Minibinder design against a Streptomyces killer toxin-like crystallin domain

A phenylalanine on an open strand edge marks this site on the Streptomyces killer toxin-like beta/gamma crystallin domain-containing protein. In the starting design, a 90-residue minibinder, one strand pairs with that edge and a helix lies over the ring. Structures and outcomes alike are computed, so every statement about binding is a prediction from a modelled interface, not a measurement.

Target sequence: MKIRRGVRTTVAALALAGGLTLATSGVAQAAVLPVDQQTCQERNDFLTFTGVNGVDRICYATDGNPGDWRGDIWHVGQIWSGHNSGVLYFNEGTETGKSTPFGANQHFFCNDCRITGFHMD

Starting binder: MSVFEEILEILENPNKPSNFEVENLEYLPEDAKDYIFILNEIGKDKFELIIRDKDGDEEDDVKIKLKISKEEKDELIENLEEYFKELKKQ

Predicted complex (target, then binder):
Amino acid sequence: MKIRRGVRTTVAALALAGGLTLATSGVAQAAVLPVDQQTCQERNDFLTFTGVNGVDRICYATDGNPGDWRGDIWHVGQIWSGHNSGVLYFNEGTETGKSTPFGANQHFFCNDCRITGFHMD
Amino acid sequence: MSVFEEILEILENPNKPSNFEVENLEYLPEDAKDYIFILNEIGKDKFELIIRDKDGDEEDDVKIKLKISKEEKDELIENLEEYFKELKKQ
């Protein structure tokens, strides 16, 4: 597969009054594909972002080729890598921007993290 | 005492001797809301819990080596999930 032009995935959910929900806006480059909610809830082999509320969940997979995603995923409380590896980007474009490699079957726990992108191998 | 409670005691009492092998405890973030926990399997019944400042460098990660069963690991994951949910409420 060659570089695919944007599958744009935008889920805009705002929690008011301190009940924060997972909110995402971004553009995939190449092979990164959002996974439908039903499949996302049923399987654990995807790169999975769970909101700080413990309920909201979004999943990404590849089509078999490496790919990138850029944008924002707000209010992340947990990241599960599934069968995937790559790099997570936190707070890019700010003084606190960082990247972190990840491997398969890793559990990340954080308090209200902002993910600004990721690479999937 | 659960594995999670042992971990909390280490974090809250950094000068107290511990039964786990611990590295870089002096780099623990001052505010628990800045923690990122990363749980890795490093062998049969061997896990490493990494505690990272969300703004920090990987070189300064706090690392706790755990000799625990899969059942204890699953319990730890559940406790970590609940711990971060309670942090959100604060």

Binder F37 and L39, on strand 1, form backbone hydrogen bonds with target F109 and H107. Binder L80 and F84, on helix 2, cover target F109, while binder loop residues reach target T96 and K98. Each step makes substitutions in the reference, the best design so far, and is compared with it.

Step 1. For the D57→N variant, the predicted binding is about the same. Binder D57, in a loop, forms a salt bridge with target K98, which the uncharged asparagine only grazes. The binder resettles, its N40 gaining contact with target Q106 and its K33 leaving target N111. The salt bridge appears dispensable, and the starting design remains the reference.

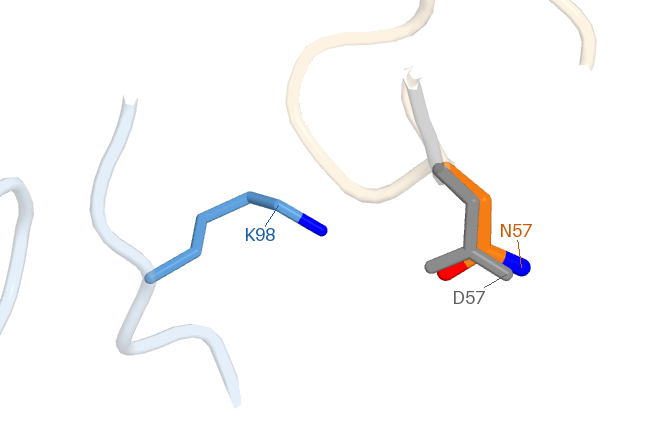
D57→N beside target K98, with the old binder laid onto the new pose, the old side chain gray, the new one orange and target residues blue. In every panel, a dashed line is a polar contact in that particular model; some don't hold up in repeat predictions, and the text doesn't count them.

Step 2. Think of K33→Q/L80→F as a downgrade to predicted binding. Binder K33, in a loop, rests against target N111, and the shorter glutamine hardly reaches it. On helix 2, F80 still meets target F109, but the binder moves and its I36 loses target C113. The bulkier ring may displace the helix, though either substitution could be responsible. Neither is kept.

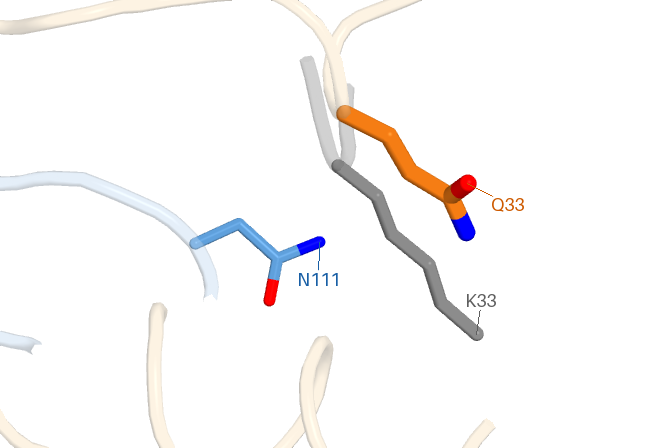
K33→Q near target N111.

Step 3. With I38→F/D57→N introduced, the predicted affinity falls sharply. Binder I38, on strand 1, normally lies against target F108, and binder D57 pairs with target K98. The variant cannot be placed on the target reliably, so its contacts are unknown. Since D57→N alone is neutral, I38→F is the likely cause, perhaps because a rigid ring cannot fit beside the paired strands. The reference stands.

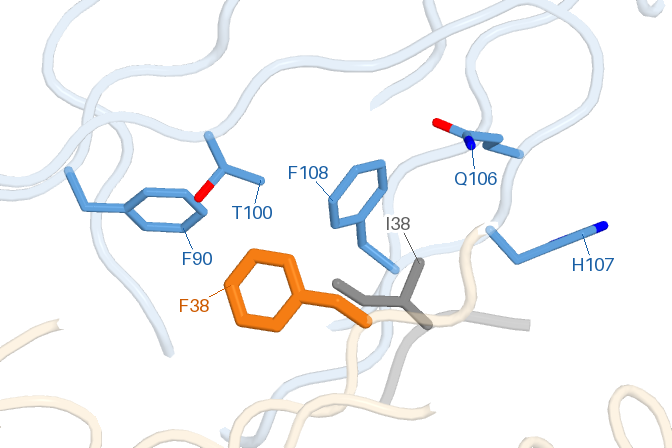
I38→F with target F90, T100, Q106, H107 and F108.

Step 4. D55→A/K88→G leaves the binder's modelled hold on the target tighter. Binder D55, in a loop, touches target T96, while K88, on helix 2, leans on target V52 and hydrogen bonds to its backbone. A55 only skims target T96 and K98, and G88 skims target V52 and N111. The binder repositions, and its N40 gains contact with target Q106. Shedding charged side chains may allow better seating, but the credit cannot be divided. This becomes the reference.

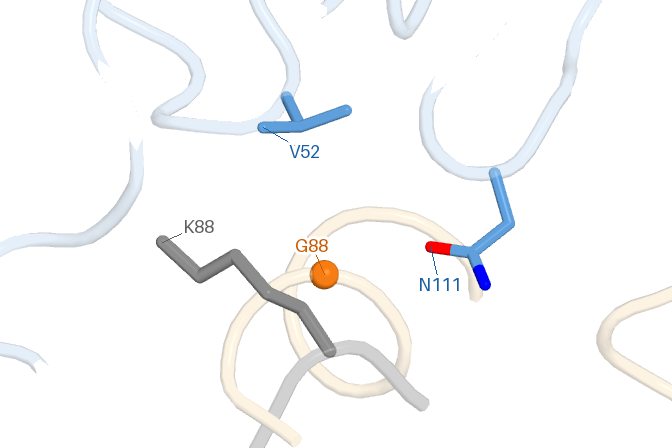
K88→G near target V52 and N111, with the old binder laid onto the new pose.

Step 5. For the E81→A variant, the interface is predicted to bind better. Binder E81, on helix 2, lies against target Q78, whereas alanine makes only glancing contact with target Q78 and F109. Binder I77 also loses target H107, so the contacts do not explain the gain. One possibility is that holding a carboxylate at the interface costs more in lost hydration than it returns. A81 joins the reference.

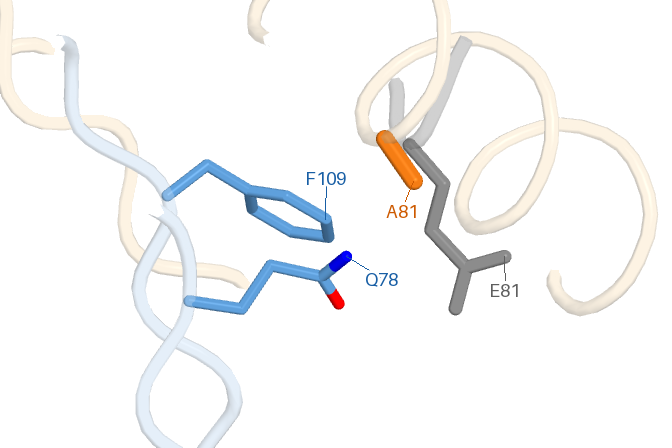
E81→A beside target Q78 and F109.

Step 6. Think of L87→H as a predicted downgrade to binding. In the reference, binder L87 on helix 2 sits against target N111. Histidine all but loses that contact, and the binder moves, bringing its I36 onto target C110. A flat, polar ring probably fills this space less well than leucine does. L87 stays.

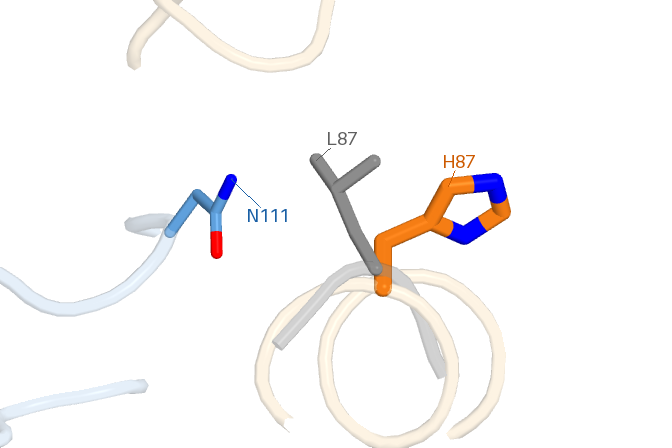
L87→H near target N111.

Step 7. With K33→R/A81→D introduced, the computed affinity falls. Arginine preserves the binder loop's contact with target N111, and D81 on helix 2 adds a hydrogen bond to target Q78. As the binder realigns, its strand 1 gains contact with target Q106, C110 and C113. However, binder K85 leaves target N53, and binder G88 loses a backbone hydrogen bond to target N111. The result fits an acid being unwelcome at position 81, though R33 may contribute. Both are dropped.

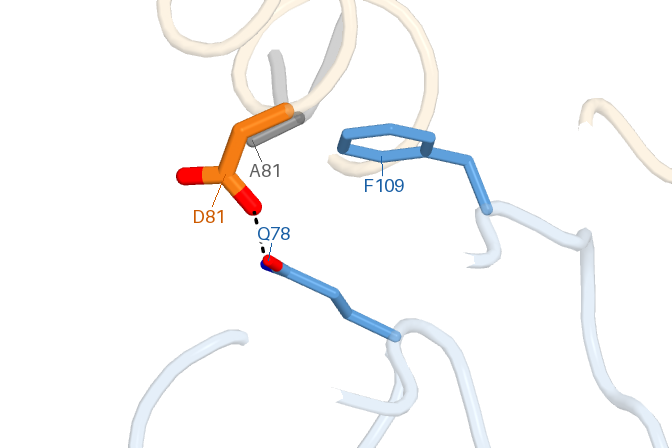
A81→D beside target Q78 and F109.

Step 8. A81→L/G88→L leaves the predicted hold looser than in the reference. Both substitutions add nonpolar bulk to helix 2. Binder L81 presses against target Q78 and F109, and L88 against target V52. Binder I36 gains target C110, but position 88 loses its backbone hydrogen bond to target N111, and binder K85 again leaves target N53. Larger side chains may prop the helix away from the target loops. The reference is unchanged.

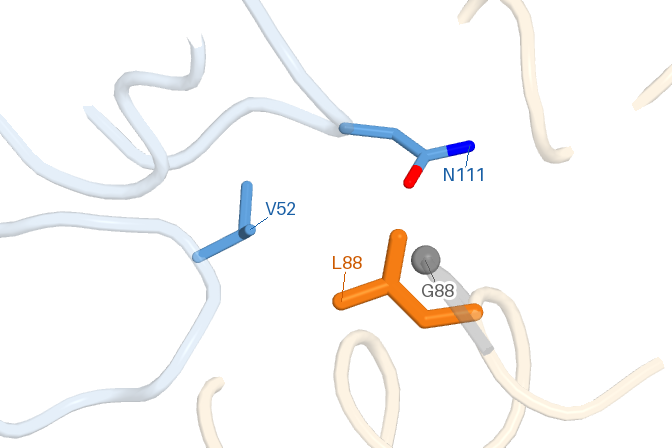
G88→L near target V52 and N111.

Step 9. For the I36→L/N40→S variant, the modelled interface binds better. Both positions lie on strand 1. Binder I36 only brushes target F108, F109, C110 and C113, while leucine, which branches farther from the backbone, settles against F108. S40 retains the hydrogen bond to target Q106 without asparagine's broader contact. A better nonpolar fit and a more compact polar group are both plausible reasons. The pair is carried forward.

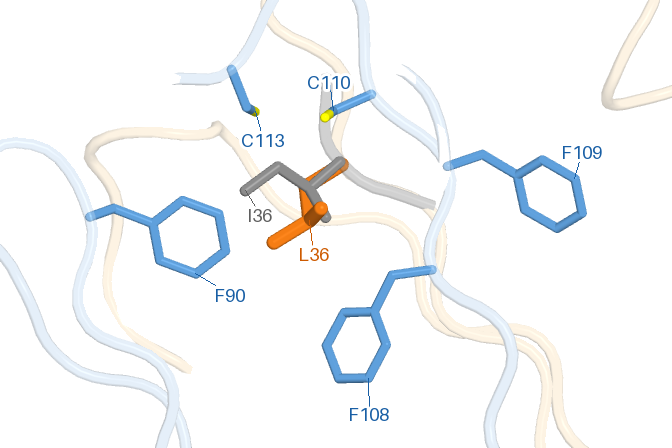
I36→L among target F90, F108, F109, C110 and C113.

Step 10. Think of A55→D/F84→Y as a large downgrade to predicted binding. Binder A55 now rests on target T96, as does the aspartate replacing it. On helix 2, Y84 meets target F109, C110 and N111 just as phenylalanine does, and binder L36 gains target C110. These contacts do not account for the loss. The restored loop charge or a poorly satisfied tyrosine hydroxyl could be costly. Neither is kept.

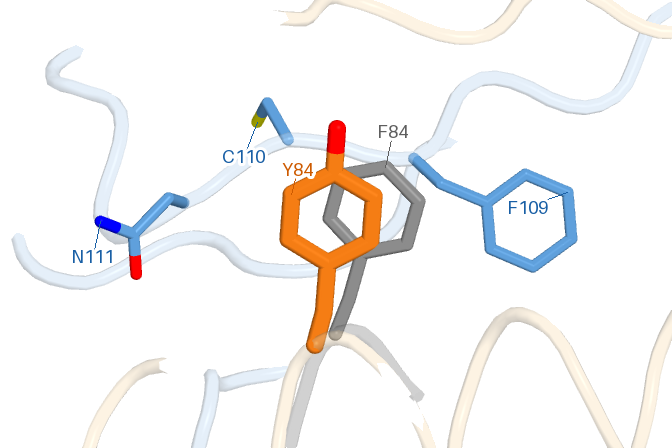
F84→Y against target F109, C110 and N111.

Step 11. With L36→Y/K54→Q introduced, the predicted affinity drops. Y36 on strand 1 reaches target C110 as well as F108. In the binder loop, K54 hydrogen bonds to the backbone of target N111 and lies along target C113, whereas glutamine loses the bond and only grazes target K98 and C113. The binder moves, and its A55 leaves target T96. Losing the lysine's anchor may outweigh the tyrosine's extra contact, or the ring itself may crowd the site. The reference stands.

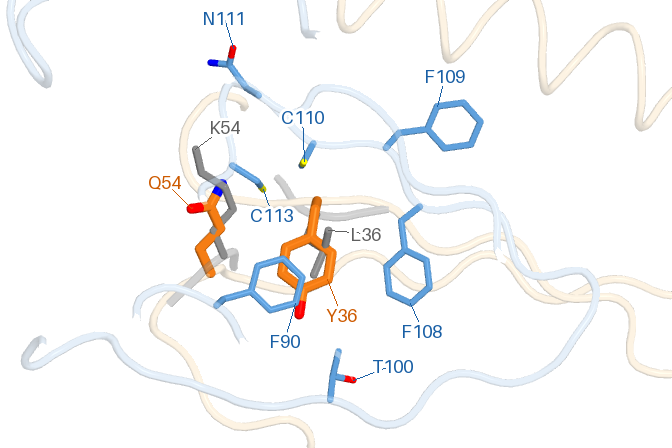
L36→Y/K54→Q with target F108, C110, N111 and C113, the old binder laid onto the new pose.

Step 12. L36→V/G88→L leaves the computed hold looser. Valine on strand 1 seems too short to reproduce leucine's fit against target F108. On helix 2, binder G88 now scarcely meets target N111, while L88 contacts both target V52 and N111. Binder A55 loses target T96. As in step 8, leucine at position 88 accompanies a loss, but in neither case is it tested alone. Both substitutions are discarded.

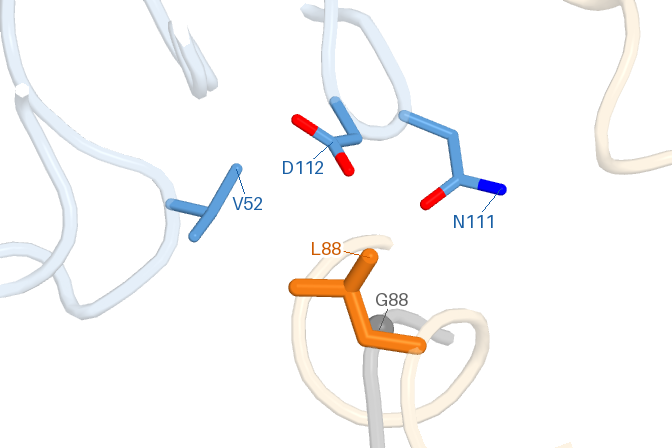
G88→L beside target V52, N111 and D112.

Step 13. For the E41→D/L80→R variant, the predicted binding is far worse. Either acid at binder position 41, on strand 1, makes only faint contact with target N105. R80 on helix 2 still lies against target F109, and binder I77 regains target H107. Arginine is the likelier cause, since it brings a charge into a nonpolar contact, although the pair is not separated. The reference is retained.

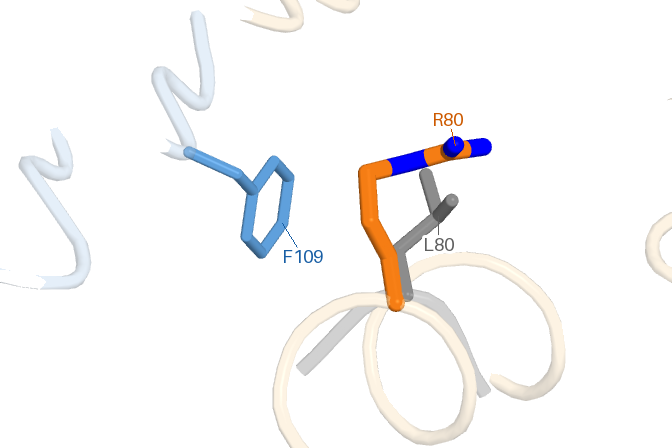
L80→R against target F109.

Step 14. Think of R52→Q/V62→I as roughly neutral for predicted binding. Binder R52, on strand 2, is by now only just in reach of target T100, and glutamine instead hydrogen bonds to target K98. Binder D53 adds a backbone hydrogen bond to target K98, and binder I38 gains target Q106. Position 62, on strand 3, has no consistent target contact with either side chain. The new bonds may merely replace bonds to water. The reference is unchanged.

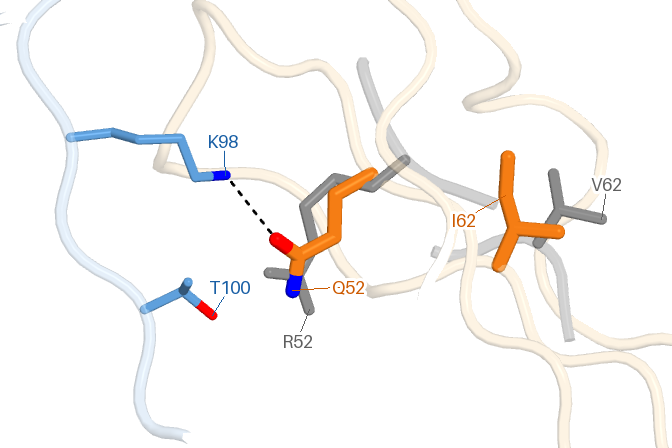
R52→Q/V62→I, with target K98 and T100.

Step 15. With F84→V introduced, the modelled affinity holds about steady. Valine on helix 2 still contacts target F109 and C110, and a backbone hydrogen bond replaces the ring's contact with target N111. Binder A81 also closes onto target F109, which may offset the lost bulk. An aromatic ring appears optional here, but F84 stays in the reference.

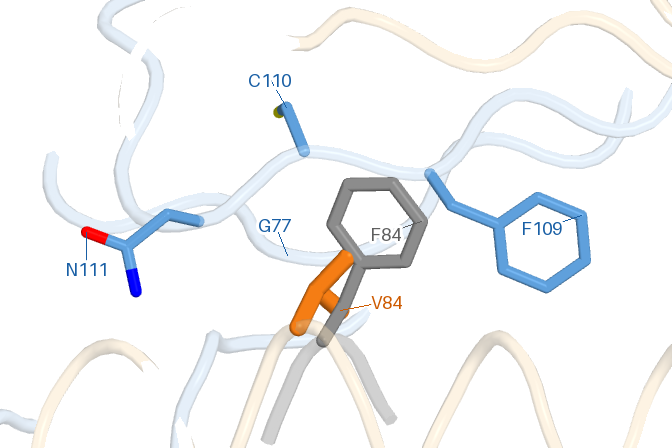
F84→V with target G77, F109, C110 and N111.

Step 16. A55→G leaves the predicted hold looser. Alanine's methyl group rests on target T96, while glycine loses that contact and only skims target K98. Glycine may also make the binder loop more flexible and thus costlier to order. A55 is retained.

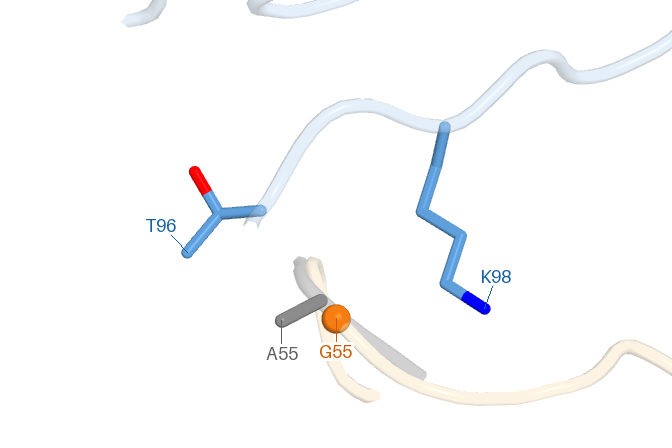
A55→G near target T96 and K98.

The best design overall comes from step 9 and carries I36→L/N40→S/D55→A/E81→A/K88→G. It is predicted to bind far better than the starting design, with a confidently modelled interface.

Final binder: MSVFEEILEILENPNKPSNFEVENLEYLPEDAKDYLFILSEIGKDKFELIIRDKAGDEEDDVKIKLKISKEEKDELIENLAEYFKELGKQ

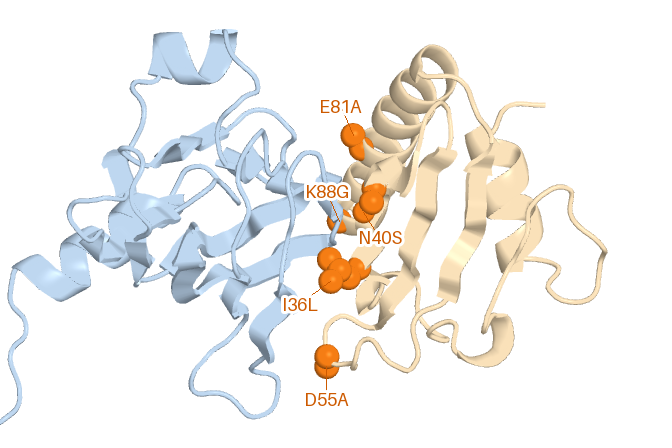
The final complex, with the target pale blue, the binder pale orange and side chains that differ from the start as orange spheres.

The predictions favor a binder that pairs its backbone with the target strand, through F37 to target F109 and L39 to target H107, and places nonpolar side chains around it. Target F108 is best met by medium aliphatic residues, binder L36 and I38. Target F109 is covered by binder F37, I77, L80 and F84, with valine tolerated at position 84. At the margins, the favored design has S40 hydrogen bonding to target Q106, K54 reaching the backbone of target N111, and A55 against target T96. Leucine is preferred to histidine at binder position 87, and helix 2 fares best with small residues at 81 and 88.

The predictions argue against a ring at binder position 38 and glycine at 55. Less certainly, because these substitutions come in pairs, they disfavor arginine or phenylalanine at 80, tyrosine at 36 or 84, valine at 36, and leucine at 81 or 88. Acids at 55 and 81 also look unfavorable. Polar contacts with target K98 make little predicted difference, and extra contact alone is a poor guide to a better design.